The target is a SnoaL-like domain-containing protein from an Actinomycetes bacterium: MRPSARGRARDPDPHAGAPRRPASTRLPAHRVGPGNPPEARRPRSRGRHVVSTSNLNPEALLARIERLETAEAAREASWRYAMAIDTRDFDLLAGVFAADACLTTRRGTRRSRAAIVDYYREALASPVERRHFMVNQQVTWLAPGEARMHSYFMYTFAGESTSVLGWGTYVDLIRVEDGLGAIVEKTITIDIHADSRDGWATGAAPAAAAPASERG

The starting design is a 67-residue minibinder: GLPEIAREIVKSVTSALDGVPNTEEAEKKLIKEGLKAAAKKHGGLTPEDLEKIEKSVKTLISIIYDQ

This is the structural model for those sequences.
Amino acid sequence: MRPSARGRARDPDPHAGAPRRPASTRLPAHRVGPGNPPEARRPRSRGRHVVSTSNLNPEALLARIERLETAEAAREASWRYAMAIDTRDFDLLAGVFAADACLTTRRGTRRSRAAIVDYYREALASPVERRHFMVNQQVTWLAPGEARMHSYFMYTFAGESTSVLGWGTYVDLIRVEDGLGAIVEKTITIDIHADSRDGWATGAAPAAAAPASERG
Amino acid sequence: GLPEIAREIVKSVTSALDGVPNTEEAEKKLIKEGLKAAAKKHGGLTPEDLEKIEKSVKTLISIIYDQ
């Protein structure tokens, strides 16, 4: 029994069905009690499928486990990506991307694992101290072995004369095979950034206070 | 000093790129304009100084956007 995806077929509609929030992740009570199975449920809202703890048949349990494992694998792929970028480990980075992966940034689209790794070799050539923090990772099940993840990331870097804080958004398509996630598509948006000494405020700085401590 | 000048140029470039596609050509043009303005504003910058500033600006812009 192999529920893992074969990695052969790619879903050509990554952006058409922007996913809704996952159905109730709060599985209600799962109690195979002394035979009162039918009514212990709290209908949530209409318009989404209510997940119930029905009979413990093996096929239903395996399907639920597969969904949980897929979500974990998607998040874990993103954690490997962040570690690879932050440590400039290009072997690890290559292993995070599917062979046919696409990376889209403000500077365009790179196609194939090899092209993506080459892009990062150049982009990360300067050995500055940096960190990515992956947060708000919302995973949507698409199919066996296939998930979409929307997440924020916050990033920092420290240079000798500058420092940056910023955040952005990842939209990832993840293929999962044998419990291991690989990024098939990644879209990166930088939402905001600033020198951490200046911050992000866009209102008028007080003329007397604005950069008087640094330069004219 | 040269690091402060590079940061000024980066702020100008990234502000100008806000809301427009960040093509390689747009970035290159804005960096060139920033270097020209810095040479005019700060006086006494040698060609070697401008080269150091340009390298620092390109590095910082890559650090900001290549995430």

The site combines an aromatic patch, including the target's Tyr81, Tyr119, His132, Phe153, Tyr155, Phe157 and Tyr170, with charged loops carrying Arg106, Arg107, Asp195, Arg197 and Asp198. The binder's third helix and tail meet the aromatic patch, while its first two helices and the loop between them reach the charged residues. All structures and effects on binding here are computed estimates that no experiment has tested.

## Round 1

Problem: What do Arg7Ser, Ile64Thr and Gln67His do to the starting design?

Solution: The variant is inferior by the score and has no reliable pose. Originally, the binder's Arg7 forms a salt bridge with the target's Asp195, Ile64 packs against target His193, and Gln67 hydrogen-bonds to target His132. With all three replaced, the cause cannot be singled out. The start remains the running best.

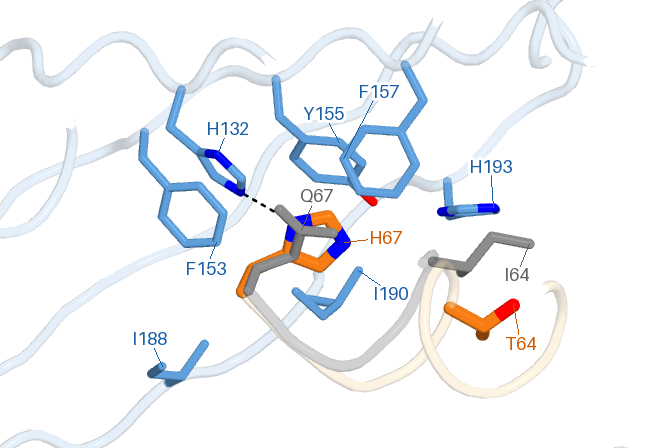
Gln67His and Ile64Thr near target His132, Tyr155 and His193, with old side chains gray, new ones orange and target residues blue. In every panel, a dashed line is a polar contact in that particular model; a bond that most other predictions lack is treated as absent in the text.

## Round 2

Problem: How does Asp66Ala, in the binder's tail, compare?

Solution: It is superior by the score and becomes the running best. Aspartate makes a salt bridge with target Arg107 and a hydrogen bond to Tyr119. Alanine gives up both and nestles against the target's Tyr119 and Tyr120, while binder Ser62 gains a hydrogen bond to Arg107. A methyl group may suit these rings better than a carboxylate, which is costly to strip of water.

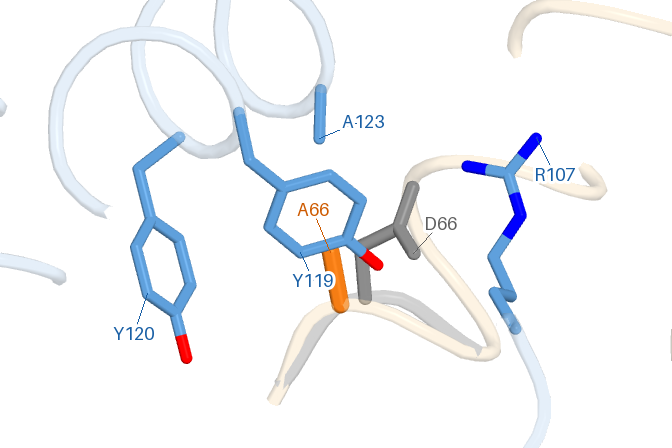
Asp66Ala beside target Arg107, Tyr119, Tyr120 and Ala123.

## Round 3

Problem: What follows from combining Asn22Ser, Glu27Met and Gln67Phe?

Solution: By the score, the result is far inferior, with no dependable placement. In the running best, binder Asn22 bonds backbone to backbone with target Arg106, Glu27 pairs with target Arg107, and Gln67 bonds to target His132. Methionine cannot form that salt bridge, nor phenylalanine that side-chain hydrogen bond, but their separate effects are unknown.

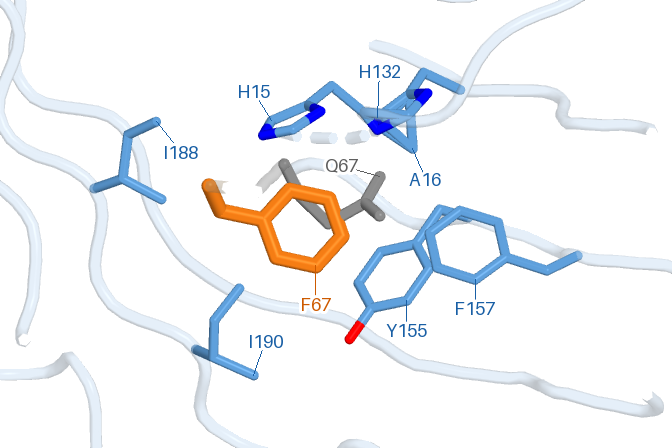
Gln67Phe near target His132, Tyr155, Phe157 and Ile190.

## Round 4

Problem: How does the first helix respond to Arg7Glu and Leu17Phe?

Solution: The pair is far inferior by the score and is dropped. Binder Arg7 lies against target Arg197 despite their like charges, and Leu17's backbone bonds to target Arg106. Glutamate might seem a natural partner for Arg197, but target Asp195 is also nearby. The variant's pose is too uncertain to explain the result.

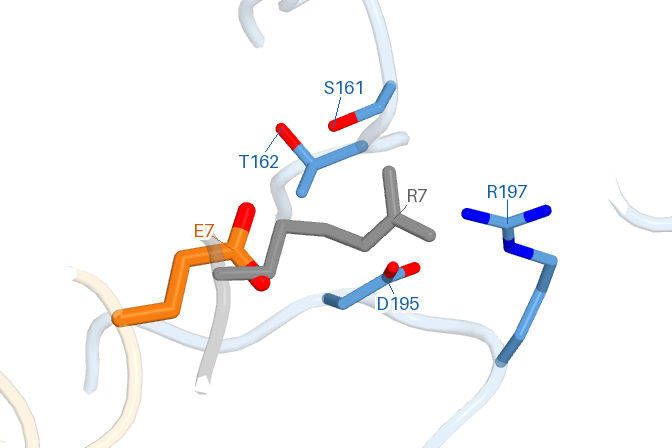
Arg7Glu near target Ser161, Asp195 and Arg197.

## Round 5

Problem: What happens with Thr14Val and Tyr65Phe, each removing a hydroxyl?

Solution: The score rates this far inferior, and the model finds no convincing pose. Binder Thr14 ordinarily rests on target His193, and Tyr65 on target Arg106 and Arg107. Either hydroxyl might suit these polar surroundings, though the packing contacts alone do not account for the loss. Neither substitution is kept.

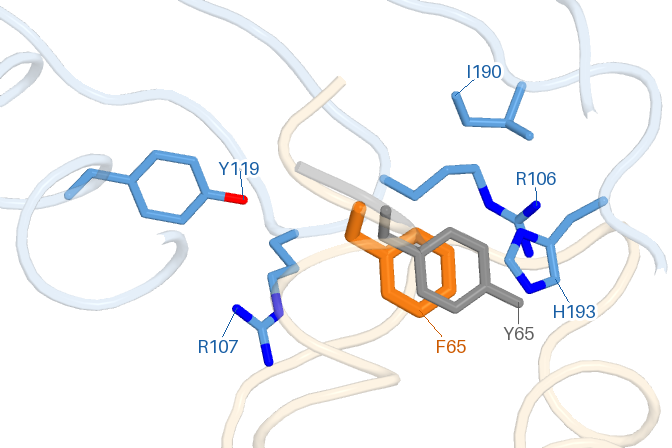
Tyr65Phe near target Arg106, Arg107 and Tyr119.

## Round 6

Problem: What comes of Asp18Ala in the first loop and Ala66Asn in the tail?

Solution: This design is inferior by the score and is set aside. Binder Asp18 only grazes target Arg106, and alanine there makes no lasting contact. Asn66 hydrogen-bonds to target Tyr119 but trades packing on Tyr120 for Ala123, much like the original aspartate. The binder's Leu17 and Val20 also lose their backbone bonds to Arg106, although Asn22 and Glu27 gain polar contacts with it.

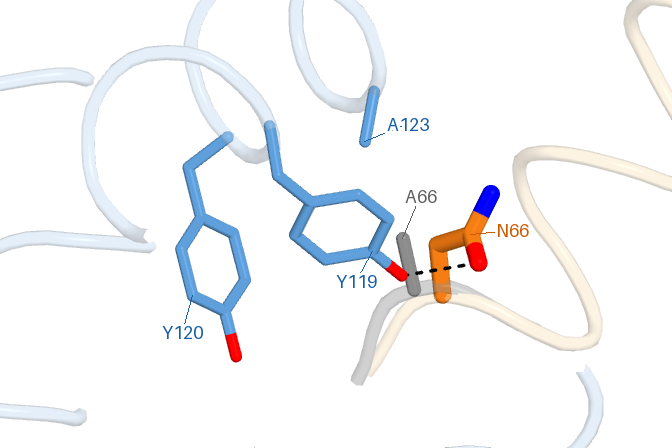
Ala66Asn beside target Tyr119, Tyr120 and Ala123.

## Round 7

Problem: How do Arg7His and Glu27Lys fare together?

Solution: They are far inferior by the score, leaving the running best unchanged and yielding no trustworthy pose. Histidine shortens the binder side chain that lies against target Arg197. Lysine puts a positive charge where Glu27 pairs with target Arg107, so repulsion is a plausible contributor.

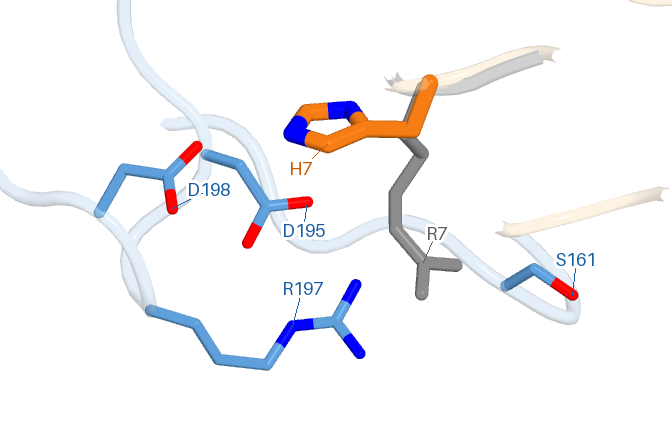
Arg7His laid onto the earlier design's pose, near target Asp195, Arg197 and Asp198.

## Round 8

Problem: What do Ile61Met, Ser62Asn and Ile63Asn do in the third helix?

Solution: The trio is superior by the score, and all three enter the running best. Binder Asn63 retains isoleucine's packing on target Val128 and Phe157 and adds a hydrogen bond to Arg130. Asn62 keeps serine's contacts with target Arg107 and Ala123, while Met61 just brushes Arg107. Binder Lys11 also gains a salt bridge to target Asp198. An amide plausibly suits the mixed polar and oily surface at position 63, but the credit is shared.

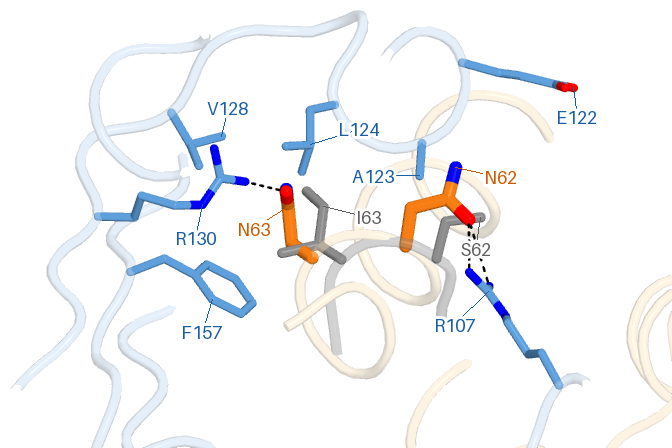
Ile63Asn and Ser62Asn near target Arg107, Ala123, Val128, Arg130 and Phe157.

## Round 9

Problem: What does Asn22Glu do in the loop between the first two helices?

Solution: It proves far inferior by the score and is discarded, with no credible pose. Binder Asn22 holds target Arg106 through a backbone-to-backbone bond, which glutamate could in principle also make. Asparagine may help shape the loop for that bond, a role that a complementary charge would not replace.

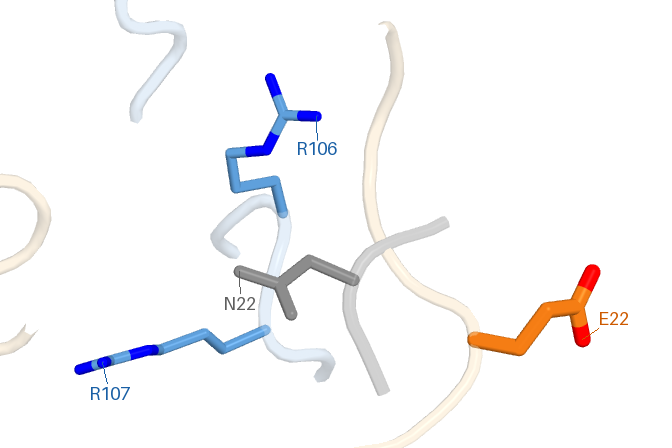
Asn22Glu laid onto the earlier design's pose, near target Arg106 and Arg107.

## Round 10

Problem: How does the third helix take Asn62Leu, Asn63Arg and Tyr65Trp?

Solution: The combination is far inferior by the score and is not retained. Binder Leu62 packs on target Glu122 and Ala123 but cannot hydrogen-bond to Arg107. Arg63 replaces a hydrogen bond to target Arg130 with a close, probably repulsive, like charge. Trp65 keeps tyrosine's packing partners, while binder Thr14 and Leu60 lose theirs.

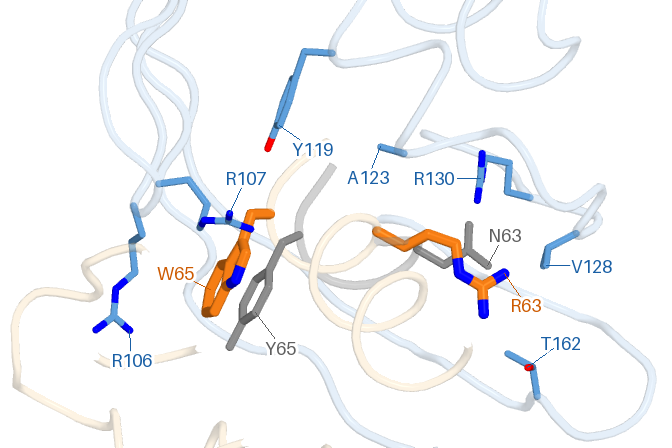
Asn63Arg and Tyr65Trp near target Arg106, Arg107, Val128 and Arg130.

## Round 11

Problem: What results from Arg7Tyr, Ser15Val and Gln67Val?

Solution: The score places this variant far below the running best, so it is dropped as inferior. Binder Tyr7 bonds to the backbone of target Asp195 but lacks arginine's salt bridge. Val67 keeps the backbone bonds to target Tyr81, His132 and Tyr170, yet loses glutamine's side-chain bond to His132. Position 15 makes no stable contact either way. Binder Ile64 also loses its bond to target Tyr155, suggesting a less well seated helix end.

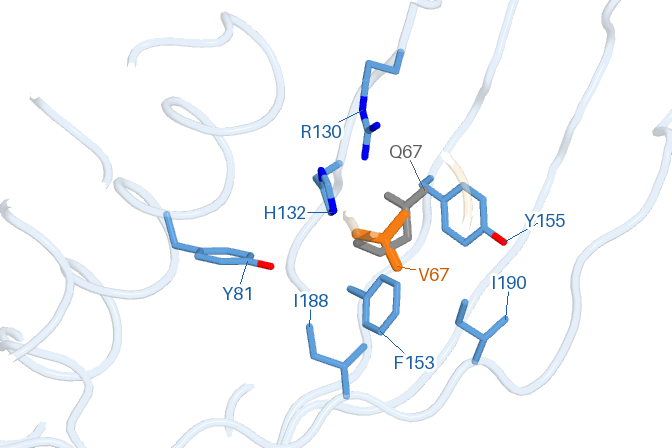
Gln67Val among target Tyr81, His132, Phe153, Tyr155 and Ile190.

## Round 12

Problem: What is the effect of Thr14Ile, Gly19Ala and Thr59Lys?

Solution: Together they are far inferior by the score, and none is kept. Binder Ile14 still packs on target His193, Ala19 loses glycine's faint touch on target Arg106, and Lys59 leans more fully on target Ser126. Binder Ile64 loses its bond to target Tyr155, but other hydrogen bonds appear, so the contacts give no clear explanation.

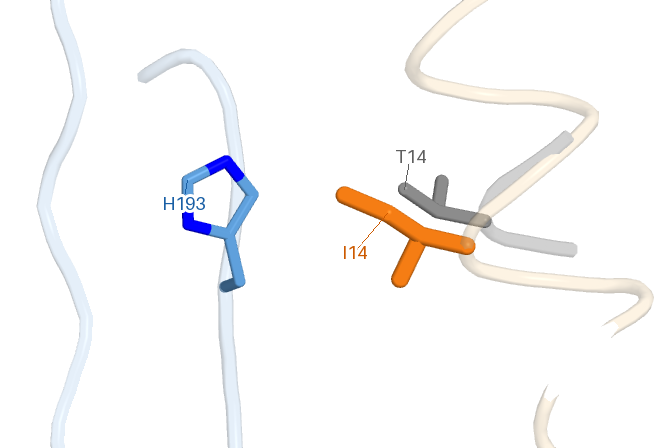
Thr14Ile beside target His193.

## Round 13

Problem: What does Met61Trp do on its own?

Solution: Tryptophan is far inferior by the score, and methionine stays. Both only skim target Arg107. Elsewhere, binder Val20 loses its bond to target Arg106 and Tyr65 its packing on Arg107, while some new packing forms. The bulky ring may disturb neighbouring binder residues rather than the target directly.

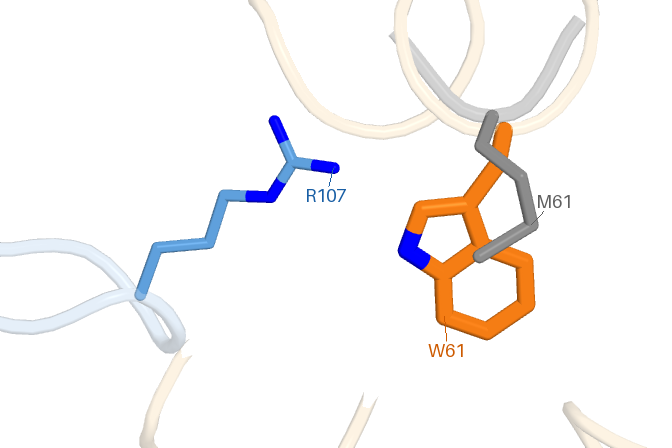
Met61Trp near target Arg107.

## Round 14

Problem: How do Glu4Ala, Asn62Ser and Ala66Asp compare with the running best?

Solution: By the score they are far inferior, and they go no further. Binder Ala4 loses glutamate's salt bridge to target Arg197, and Ser62 makes only glancing contact with target Arg107 and Ala123. Asp66 regains the hydrogen bond to target Tyr119 but leaves Tyr120, the arrangement that alanine outperforms in round 2.

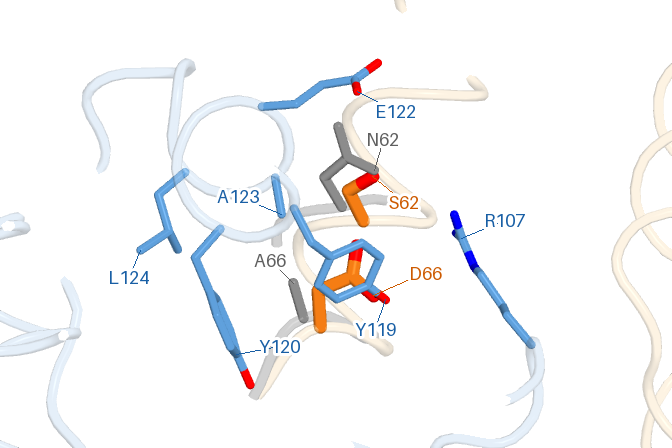
Ala66Asp and Asn62Ser near target Arg107, Tyr119, Tyr120 and Ala123.

## Round 15

Problem: What happens when Ala66Glu is the only substitution?

Solution: It is far inferior by the score, so alanine remains. Binder Glu66 gains a salt bridge with target Arg107 and a hydrogen bond to Tyr119, yet no longer packs on Tyr120. Aspartate, asparagine and glutamate all miss that ring, suggesting that a small nonpolar fit matters more here than added polar bonds.

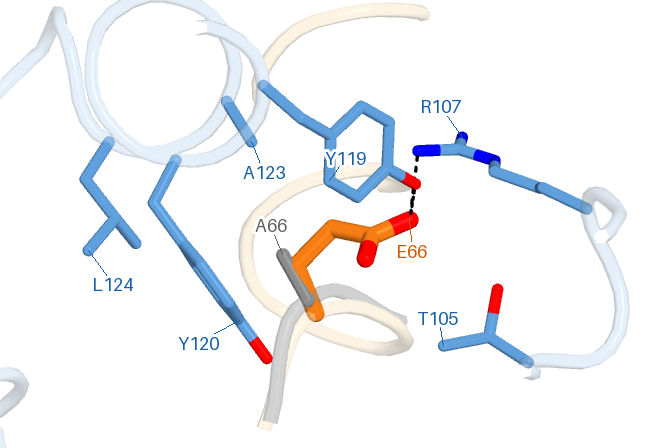
Ala66Glu near target Arg107, Tyr119, Tyr120 and Ala123.

## Round 16

Problem: Where do Thr59Ser and Asn62Glu leave the design?

Solution: It comes out inferior by the score, and the running best stands. Binder Ser59 turns a light touch on target Ser126 into a hydrogen bond, and Glu62 replaces asparagine's hydrogen bond to target Arg107 with a salt bridge. These apparent gains leave the decline unexplained.

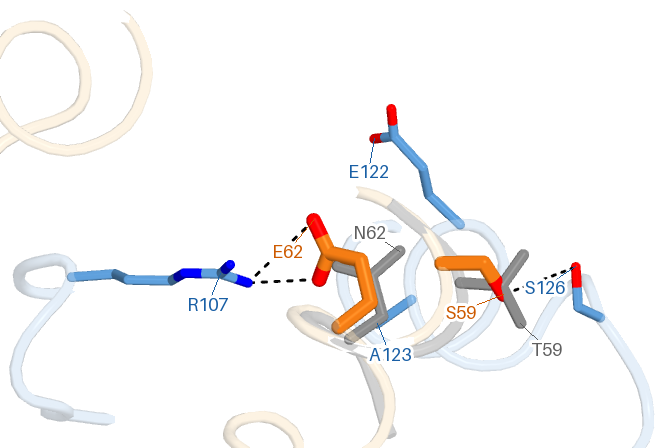
Asn62Glu and Thr59Ser near target Arg107, Glu122, Ala123 and Ser126.

## Round 17

Problem: What do Val57Ala and Thr59Asp bring to the third helix?

Solution: The pair is superior by the score and joins the running best. Binder position 57 has no persistent target contact before or after, while Asp59 packs against target Ser126, which threonine scarcely reaches. Binder Leu60 gains packing on target Phe157, and Asn63 adds bonds to target Ser126 and Arg130. The helix may settle more closely, through either substitution or both.

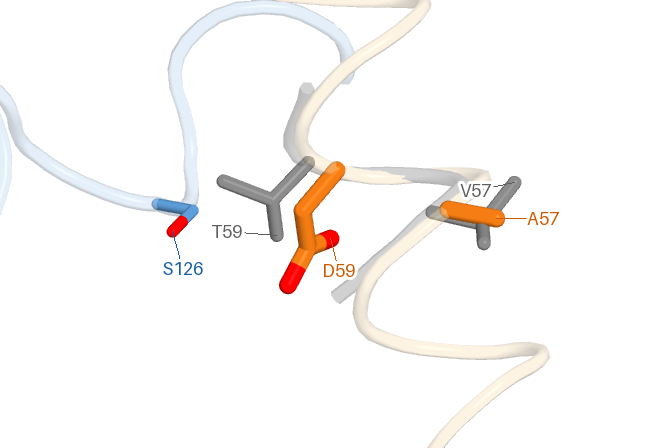
Thr59Asp and Val57Ala, with target Ser126.

## Round 18

Problem: What follows from Lys11Glu, Ile64Val and Tyr65Phe?

Solution: This variant is far inferior by the score and is not adopted. Binder Glu11 loses lysine's salt bridge to target Asp198, as expected from reversing the charge. Val64 keeps target His193 and meets target Arg8, but loses the packing on Phe157 and the backbone bond to Tyr155. Phe65 retains tyrosine's partners. The pose shifts, and binder Arg7 and Thr14 lose packing too.

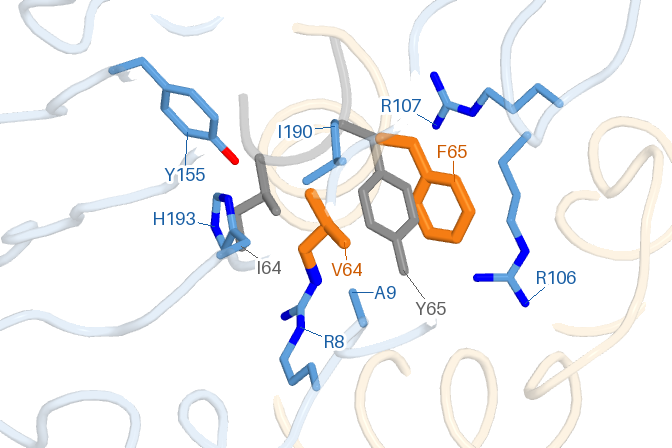
Tyr65Phe and Ile64Val near target Arg106, Arg107, Tyr155 and His193.

## The overall best

The best design comes from round 17 and carries Val57Ala, Thr59Asp, Ile61Met, Ser62Asn, Ile63Asn and Asp66Ala. It is far superior to the start by the score, with a confidently predicted interface.

Its sequence is: GLPEIAREIVKSVTSALDGVPNTEEAEKKLIKEGLKAAAKKHGGLTPEDLEKIEKSAKDLMNNIYAQ

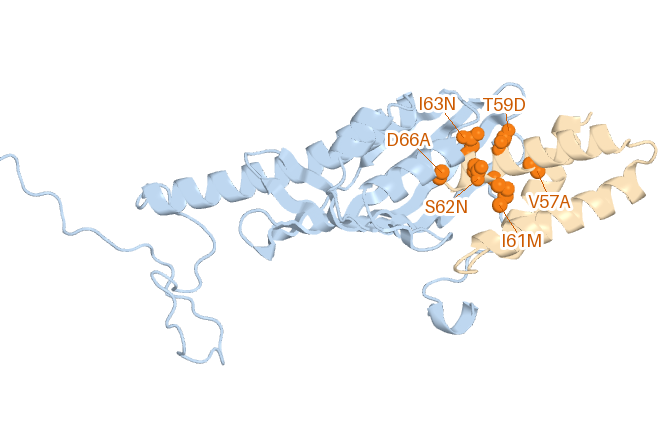
The whole final complex, with the target pale blue, the binder pale orange and side chains that differ from the start as orange spheres.

## What the target wants

The predictions favor a binder whose third helix and tail fit closely against the aromatic patch. Binder Gln67 bonds to the target's Tyr81, His132 and Tyr170, and small, nonpolar Ala66 rests on Tyr119 and Tyr120. Hydrophobic Leu60 and Ile64 cover target Phe157, while aromatic Tyr65 lies against target Arg106 and Arg107. Neutral amides at binder positions 62 and 63 bond to target Arg107 and Arg130, and Asp59 meets target Ser126.

Around this patch, the models favor positive binder residues at 7 and 11 facing target Asp195 and Asp198, and acidic ones at 24 and 27 facing target Arg110 and Arg107. Binder Thr14 packs on target His193, and the backbones of Leu17, Asn22 and Thr23 hold target Arg106.

The clearest things to avoid, each tested alone, are an acidic residue at binder position 66, glutamate at 22 and tryptophan at 61. Other preferences rest on modelled contacts and grouped substitutions and are less certain. An extra salt bridge does not by itself improve predicted binding at this site.